Binder replacements at the TipAS antibiotic-recognition domain

The starting design was a three-helix minibinder of 65 residues, set against a TipAS antibiotic-recognition domain-containing protein from Clostridia. All structures were models, and every binding effect was predicted from them, not measured.

Target sequence: MLGSSTKNSVITRSAASFLLNRRPKNGCISRSWVNKMKNYETEARSRWGNTDAYREHEQKTKNYTKEKWAEANDGMMAIFAEFAVCKNSGASTNSAEAQALVAKLQAHITANYYTCTDEILAGLGQMYVADERFKKNIDKYGEGTAEFAADAIAAYTK

Starting binder: SSSRKVNFLLAMFIDMLVFPSVSDEEIFESAERILREEGASERESAQALSLLLELMRRRREAERQ

Predicted complex (target, then binder):
């Protein structure tokens, strides 16, 4: 019950910080500003909520339990651990072993979250190395794992 | 097309939420940066980030069940 409070959520604080950073210093965030955010949420769902990835995600996960979320998320992280092992074995990013892991990753995302097309997968590979937050998380399995996975994905999605 | 780009952004947001050691605040900051780099207006950014907040809220509710 306490974990459901939005008052302590990073999301609530982040949204407030975002709004304050975009307004003049002397401005008071009025209740009409709060209503604009609610209207933006409605418009966002109308404009963005019908994309294939978002809609499929809602459908696949609507009945996920805490345990199912953990299983799906841990399964994805385990594939990055396999990429680290593959890299440390000396395999190239275009080897049969590395390419099979990319296919495994794509299949895992598709089965658990949304249909991960080759186009989306290529974009994910770029994100894993372009954003230090995700790169560092992946590299906890071994130095250079994110770059190895990204290069393997790039070879796969040509 | 803009439809493909929106789909990529939402797929990226969904995948960001999978990573256990990346905080919700860090995810929000990464999403803000990506939107700025893509040239999104303040209105478009508010819309996309509102949907990200919804994804975060729903994930947290499910994790507490």
């Amino acid at each position: 019950m306490l974990g459901s409070s939005t008052k302590n959520s990073v999301i609530t604080r982040s949204a407030a910080s975002f709004l304050l950073n975009r307004r003049p210093k002397n401005g008071c965030i009025s209740r009409s500003w709060v209503n604009k955010m609610k209207n933006y949420e409605t418009e966002a769902r109308s404009r963005w909520g019908n994309t294939d990835a978002y809609r499929e995600h809602e459908q696949k996960t609507k009945n996920y339990t805490k345990e199912k979320w953990a299983e799906a998320n841990d399964g994805m992280m385990a594939i990055f651990a396999e990429f680290a092992v593959c890299k440390n074995s000396g395999a190239s990013t275009n080897s049969a072993e590395a390419q099979a892991l990319v296919a495994k990753l794509q299949a895992h995302i598709t089965a658990n979250y949304y249909t991960c097309t080759d186009e989306i997968l290529a974009g994910l590979g770029q994100m894993y190395v372009a954003d230090e937050r995700f790169k560092k998380n992946i590299d906890k399995y071994g130095e250079g794992t994110a770059e190895f996975a990204a290069d393997a994905i790039a070879a796969y999605t040509k | 097309s803009s439809s493909r780009k929106v789909n990529f952004l939402l797929a990226m947001f969904i995948d960001m939420l999978v990573f256990p050691s990346v905080s919700d605040e860090e995810i929000f900051e990464s999403a803000e940066r990506i939107l700025r780099e893509e040239g999104a207006s303040e209105r478009e950014s508010a819309q996309a980030l509102s949907l990200l907040l919804e994804l975060m809220r729903r994930r947290r509710e499910a994790e507490r069940q």

The binder's first helix lay across the target from Trp48 to Met127. In the following loop, binder Phe19 sat in a largely hydrophobic pocket that included target Met76, Met77, Phe80 and Phe134. The second helix made polar contacts with target Asp131 and Arg133, and the third ran past target Tyr40, Trp48 and Tyr54. Every replacement was made in the binder, on the current lead of the time.

Round 1. Alanine went in place of Val18, a first-helix residue that touched target Asn73, Met76 and Tyr113. Predicted binding improved, making this the current lead. Ala18 kept Met76 and Tyr113 but left Asn73, while binder Asp15 switched its hydrogen bond from target Tyr114 to Tyr128. The smaller, helix-favoring side chain may have let the helix settle more comfortably.

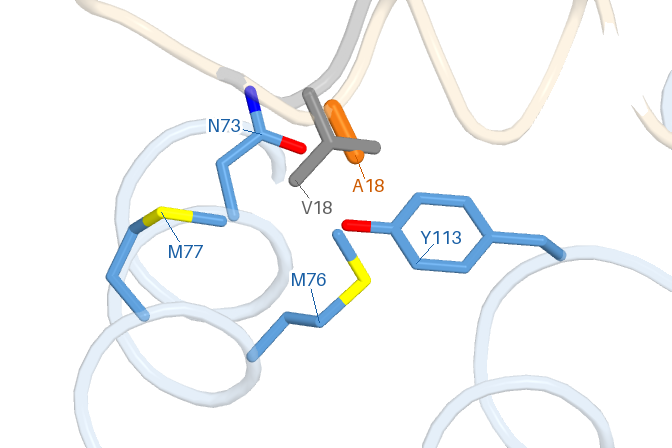
Alanine in place of Val18 near target Asn73, Met76, Met77 and Tyr113, with the old side chain gray, the new one orange and target residues blue. Here and below, any dashes link polar atoms that lie close in one sampled model; the description keeps to bonds found in a majority of the models.

Round 2. Glutamine was put in place of Arg33, which formed a salt bridge from the second helix to target Asp131 but also lay near target Arg133. Predicted binding was unchanged, and the current lead stood. Gln33 found no stable partner, so losing an attraction and a repulsion together may have canceled out.

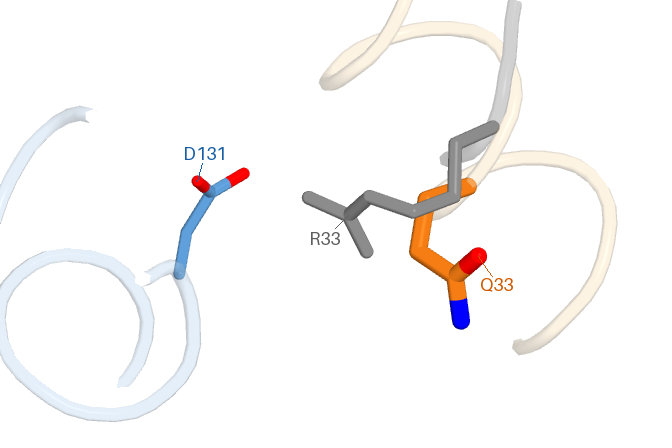
Glutamine in place of Arg33, with target Asp131.

Round 3. Arginine in place of Glu37 came with serine in place of Ala46. Glu37 had no lasting target contact, while Ala46, on the third helix, rested against target Trp33, Lys36, Met37 and Tyr40. Predicted binding was sharply reduced, and the pair was dropped. The variant could not be placed reliably on the target, so no contacts explained the loss.

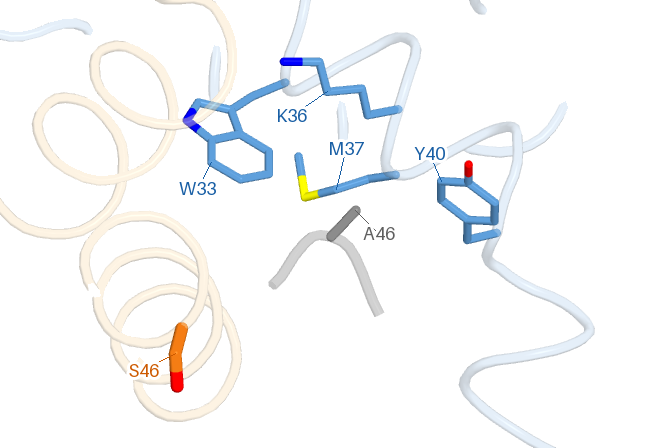
Serine in place of Ala46, overlaid on the earlier pose, with target Trp33, Lys36, Met37 and Tyr40.

Round 4. Alanine was tried in place of Ser30, which hydrogen-bonded from the second helix to target Asp131 and Arg133. With predicted binding unchanged, serine stayed. Ala30 leaned on target Phe134 instead, a nonpolar contact that perhaps made up for the lost bonds.

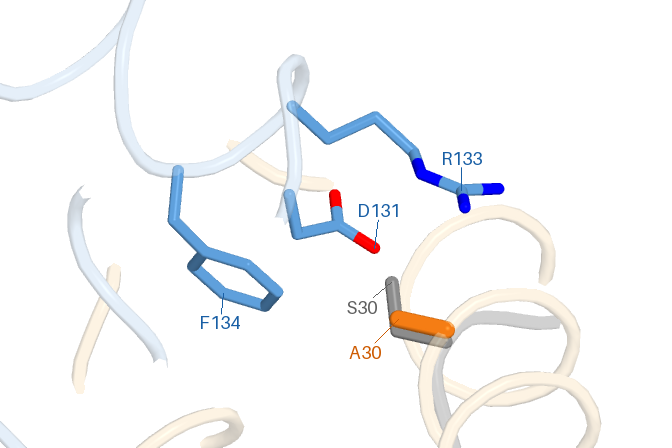
Alanine in place of Ser30, with target Asp131, Arg133 and Phe134.

Round 5. Glutamine in place of Arg33, the partner of target Asp131, was combined with alanine in place of Leu51, which met target Ala44, Trp48 and Tyr54 from the third helix. The pair improved predicted binding and became the current lead. Gln33 now hydrogen-bonded to target Arg133 and the backbone of Ala130, and Ala51 touched only Trp48. Binder Met12 moved from target Met127 to Ile120 and Gly123. Since glutamine alone had been neutral, reduced bulk at position 51 probably helped, either by itself or together with Gln33.

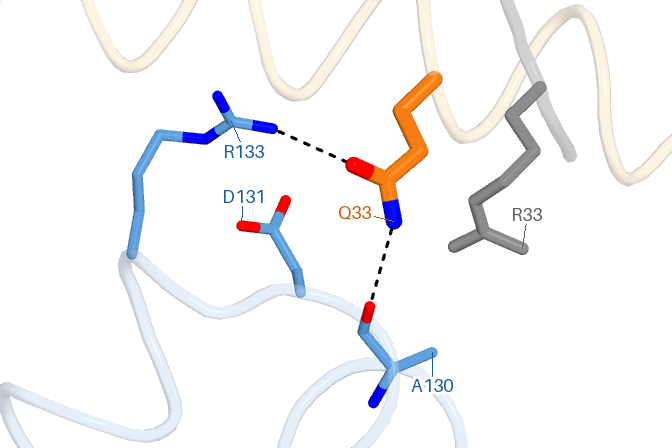
Glutamine in place of Arg33, with target Ala130, Asp131 and Arg133.

Round 6. Isoleucine went in place of Val22, a loop residue against target Phe134, and glutamate in place of Leu35, which had no regular target partner. A large reduction in predicted binding ruled the pair out. Ile22 added target Asn137 and Glu35 reached target Trp33, but binder Glu54 lost its salt bridge to target Arg45. A charge at a formerly hydrophobic position may have disturbed helix packing, though neither replacement was tested alone.

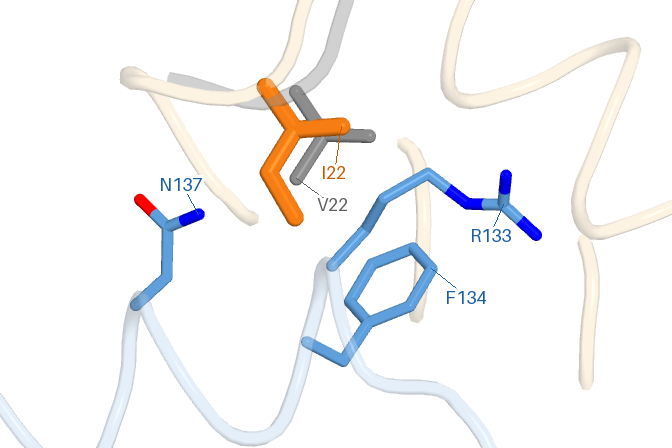
Isoleucine in place of Val22, with target Arg133, Phe134 and Asn137.

Round 7. Serine alone was put in place of Ala46, which now touched target Tyr40. Predicted binding was reduced, so alanine stayed. Ser46 still met Tyr40, but binder Gln33 lost its bond to target Ala130 and binder Met12 returned from target Ile120 to Met127. The cost may have come from this resettling more than from a local clash.

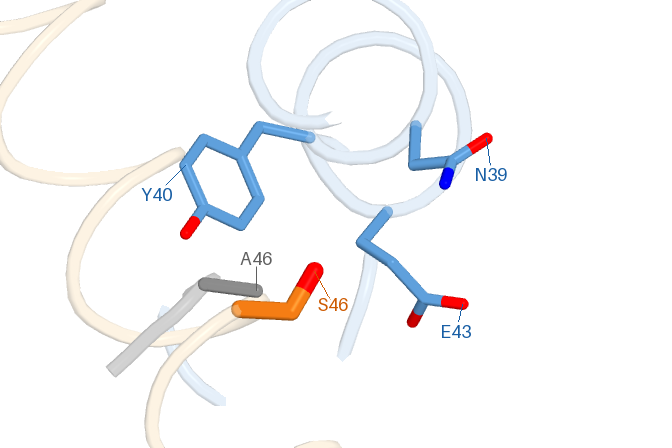
Serine in place of Ala46, with target Asn39, Tyr40 and Glu43.

Round 8. Asparagine in place of Asp15 was paired with isoleucine in place of Met56. Asp15 lay against target Met76 and Leu124 and hydrogen-bonded to Tyr128, whereas Met56 had no consistent contact. Predicted binding was unchanged, and neither was kept. Asn15, similar in shape to aspartate, held the same partners, and Ile56 reached target Ile11 without evident benefit.

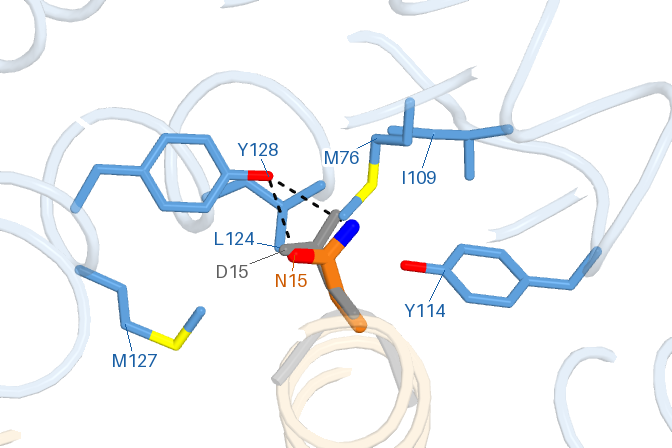
Asparagine in place of Asp15, with target Met76, Leu124 and Tyr128.

Round 9. Glycine went in place of Ser21, which grazed target Asn137 and Lys140 from the loop, and leucine in place of Ile34, which had no firm target contact. The pair left predicted binding unchanged and was set aside. Gly21 only brushed Asn137 and Leu34 found no partner, suggesting that both positions were peripheral.

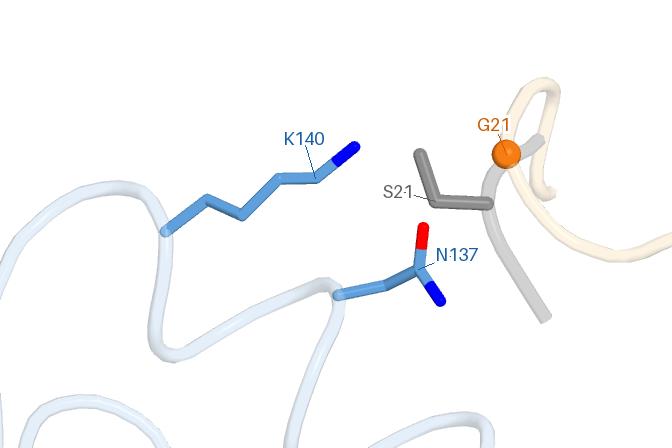
Glycine in place of Ser21, with target Asn137 and Lys140.

Round 10. Methionine was tried in place of Glu32, which lacked a stable partner, with arginine in place of Glu63, which skimmed target Lys66. Predicted binding held level, as did the current lead. Met32 grazed target Ile29, and Arg63 was probably too loosely associated with Lys66 for the charge reversal to matter.

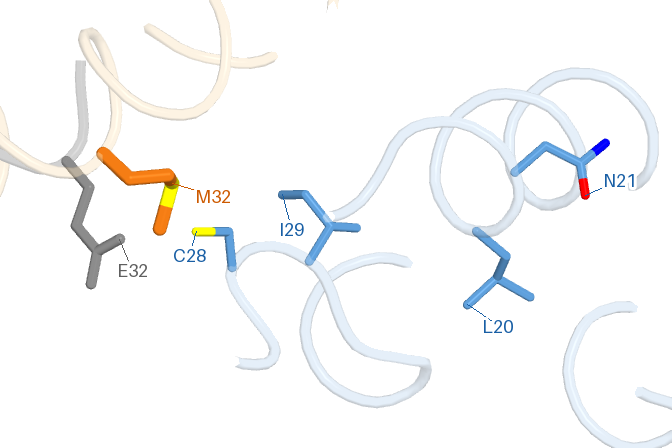
Methionine in place of Glu32, with target Leu20, Asn21, Cys28 and Ile29.

Round 11. Asparagine in place of Asp15, bonded to target Tyr128, was combined with serine in place of Ala46, beside target Tyr40. No change in predicted binding followed, and the pair was not adopted. Asn15 preserved the aspartate's contacts, while Ser46 added a hydrogen bond to target Glu43. That bond, absent in round 7, may have offset the serine's cost.

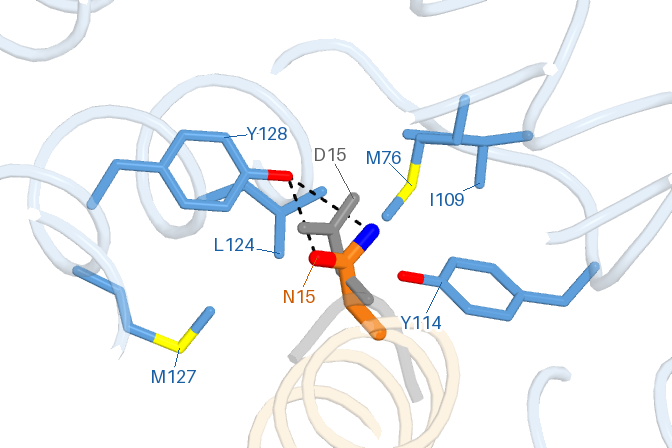
Asparagine in place of Asp15, with target Met76, Tyr114, Leu124 and Tyr128.

Round 12. Valine went in place of Glu25 and aspartate in place of Glu42, residues that lightly touched target Arg23 and Tyr40, respectively. Predicted binding was reduced, and both glutamates stayed. Val25 lost touch with the target, Asp42 still grazed Tyr40, and binder Met12 left target Ile120 and Gly123. Both newcomers favor helices less than glutamate does, which could have unsettled the binder.

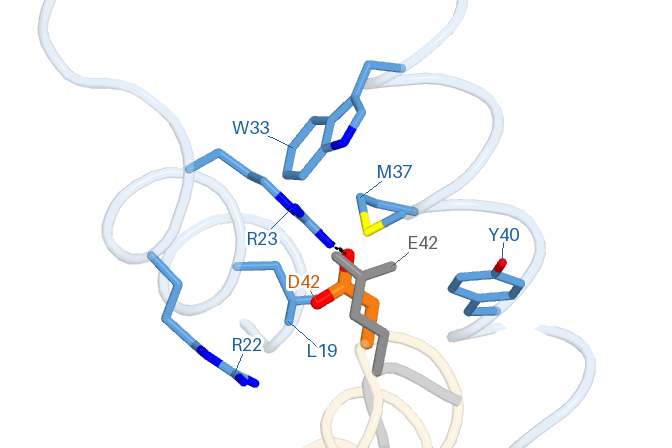
Aspartate in place of Glu42, with the old binder overlaid on the new pose, near target Arg23, Trp33, Met37 and Tyr40.

Round 13. Valine in place of Ala11 accompanied leucine in place of Phe28. Ala11 sat against target Tyr114 and Ile120, its backbone hydrogen-bonded to Tyr114, and Phe28 lay on target Arg23. The pair reduced predicted binding and was discarded. Val11 kept its partners, but Leu28 lost Arg23 and binder Met12 lost target Ile120. Either crowding by the branched valine or loss of the aromatic ring could have been responsible.

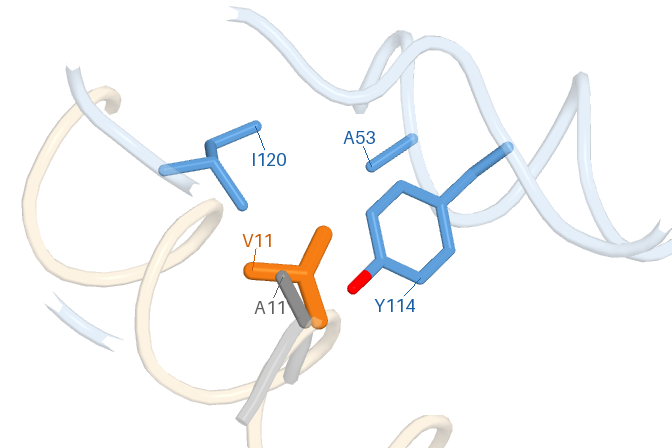
Valine in place of Ala11, with target Ala53, Tyr114 and Ile120.

Round 14. Asparagine was put in place of Ile14, nestled among target His57, Tyr113 and Tyr114, and threonine in place of Glu32, which had no fixed partner. Predicted binding was greatly reduced, and the current lead remained. Asn14 hydrogen-bonded to His57 but left both tyrosines, Thr32 met target Cys28, and binder Asn7 lost its bonds to the target backbone. A polar amide probably suited this aromatic site poorly, although the threonine may have contributed.

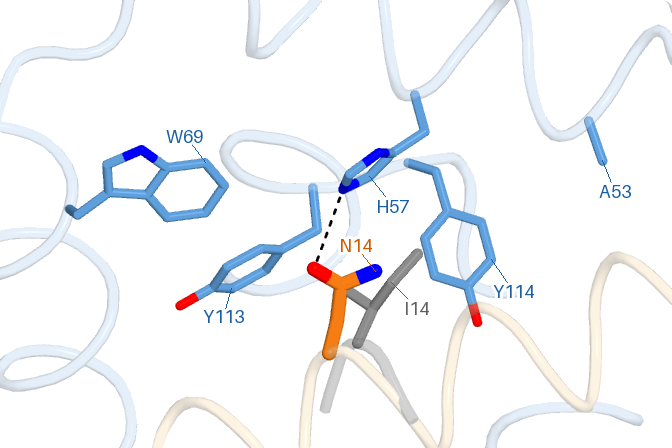
Asparagine in place of Ile14, with target His57, Tyr113 and Tyr114.

Round 15. Glycine went in place of both Ala11, against target Tyr114 and Ile120, and Met12, against target Ile120, Gly123 and Leu124. The reduction in predicted binding was large, and neither was kept. Gly11 retained only its backbone bond to Tyr114, and Gly12 scarcely reached the target. Adjacent glycines likely both removed hydrophobic packing and loosened the helix.

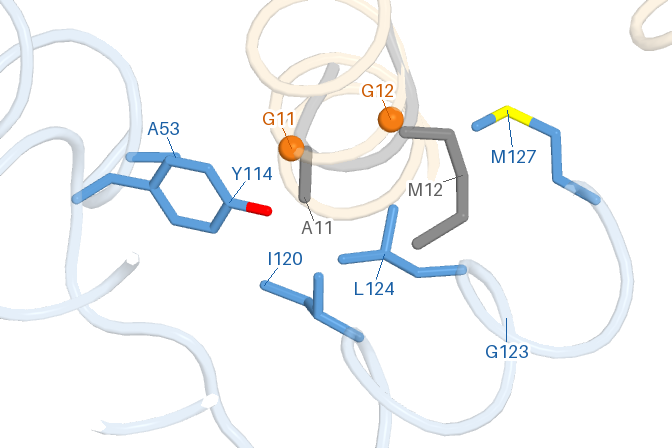
Glycines in place of Ala11 and Met12, with target Tyr114, Ile120, Gly123, Leu124 and Met127.

Round 16. Asparagine alone was tried in place of Asp15, the neighbor of target Met76, Leu124 and Tyr128. Predicted binding was unchanged, so aspartate stayed. Every contact survived, including the hydrogen bond to Tyr128, implying that the negative charge was dispensable.

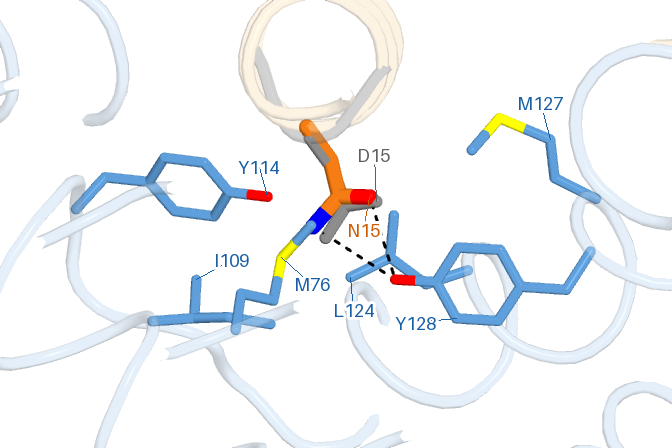
Asparagine in place of Asp15, with target Met76, Ile109, Leu124 and Tyr128.

Round 17. Alanine went in place of Ile14, which contacted target His57, Tyr113 and Tyr114. This reduced predicted binding and was not carried forward. Ala14 kept His57 and Tyr114 but lost Tyr113, and the binder shifted on the target. As with asparagine, the result suggested that this site needed hydrophobic bulk.

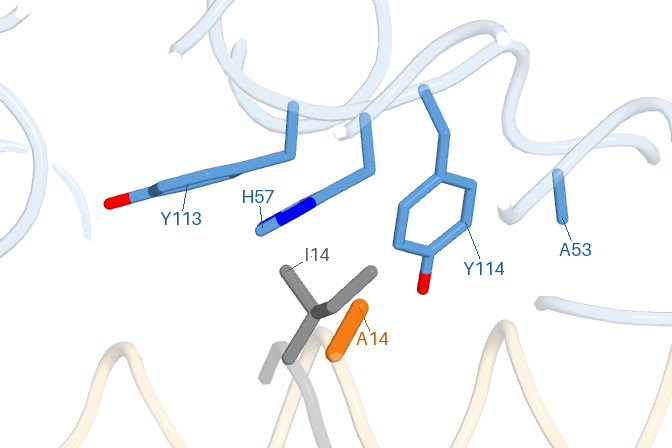
Alanine in place of Ile14, with target Ala53, His57, Tyr113 and Tyr114.

The best design was the one from round 5, with alanine in place of Val18, glutamine in place of Arg33 and alanine in place of Leu51. Its predicted binding was greatly improved over the start, and its interface was modeled with confidence.

Final binder: SSSRKVNFLLAMFIDMLAFPSVSDEEIFESAEQILREEGASERESAQALSALLELMRRRREAERQ

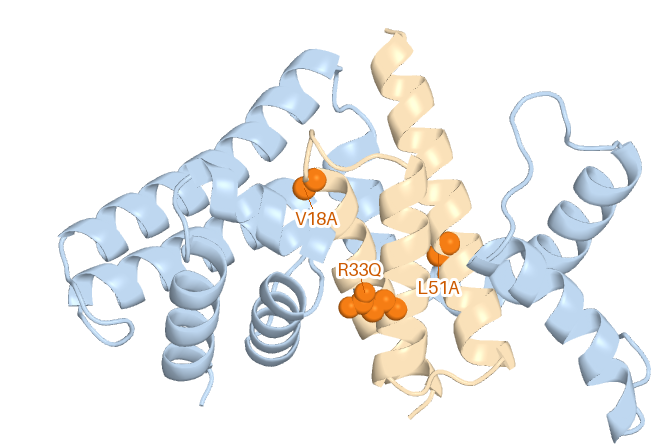
The final complex, with the target pale blue, the binder pale orange and the side chains that differ from the start as orange spheres.

The predictions favored a closely fitted first helix: a sizable hydrophobic residue at binder position 14 against target His57, Tyr113 and Tyr114, and a small one at 18 against target Met76 and Tyr113. Binder Ala11 and Met12 were best left covering target Ile120, though they were changed only in combinations. Position 15 accepted aspartate or asparagine as a partner for target Tyr128. Binder Phe19 filled the hydrophobic pocket in both the starting and final models, but was never varied.

Farther along, the predictions favored glutamine at binder position 33, near target Arg133, together with alanine at 51, against target Trp48. Alanine was the safer choice at 46, beside target Tyr40. They argued against shrinking Ile14 or putting adjacent glycines in the first helix and, less certainly, against a polar residue at 14, a charge at 35 or helix-weakening residues at the interface edge.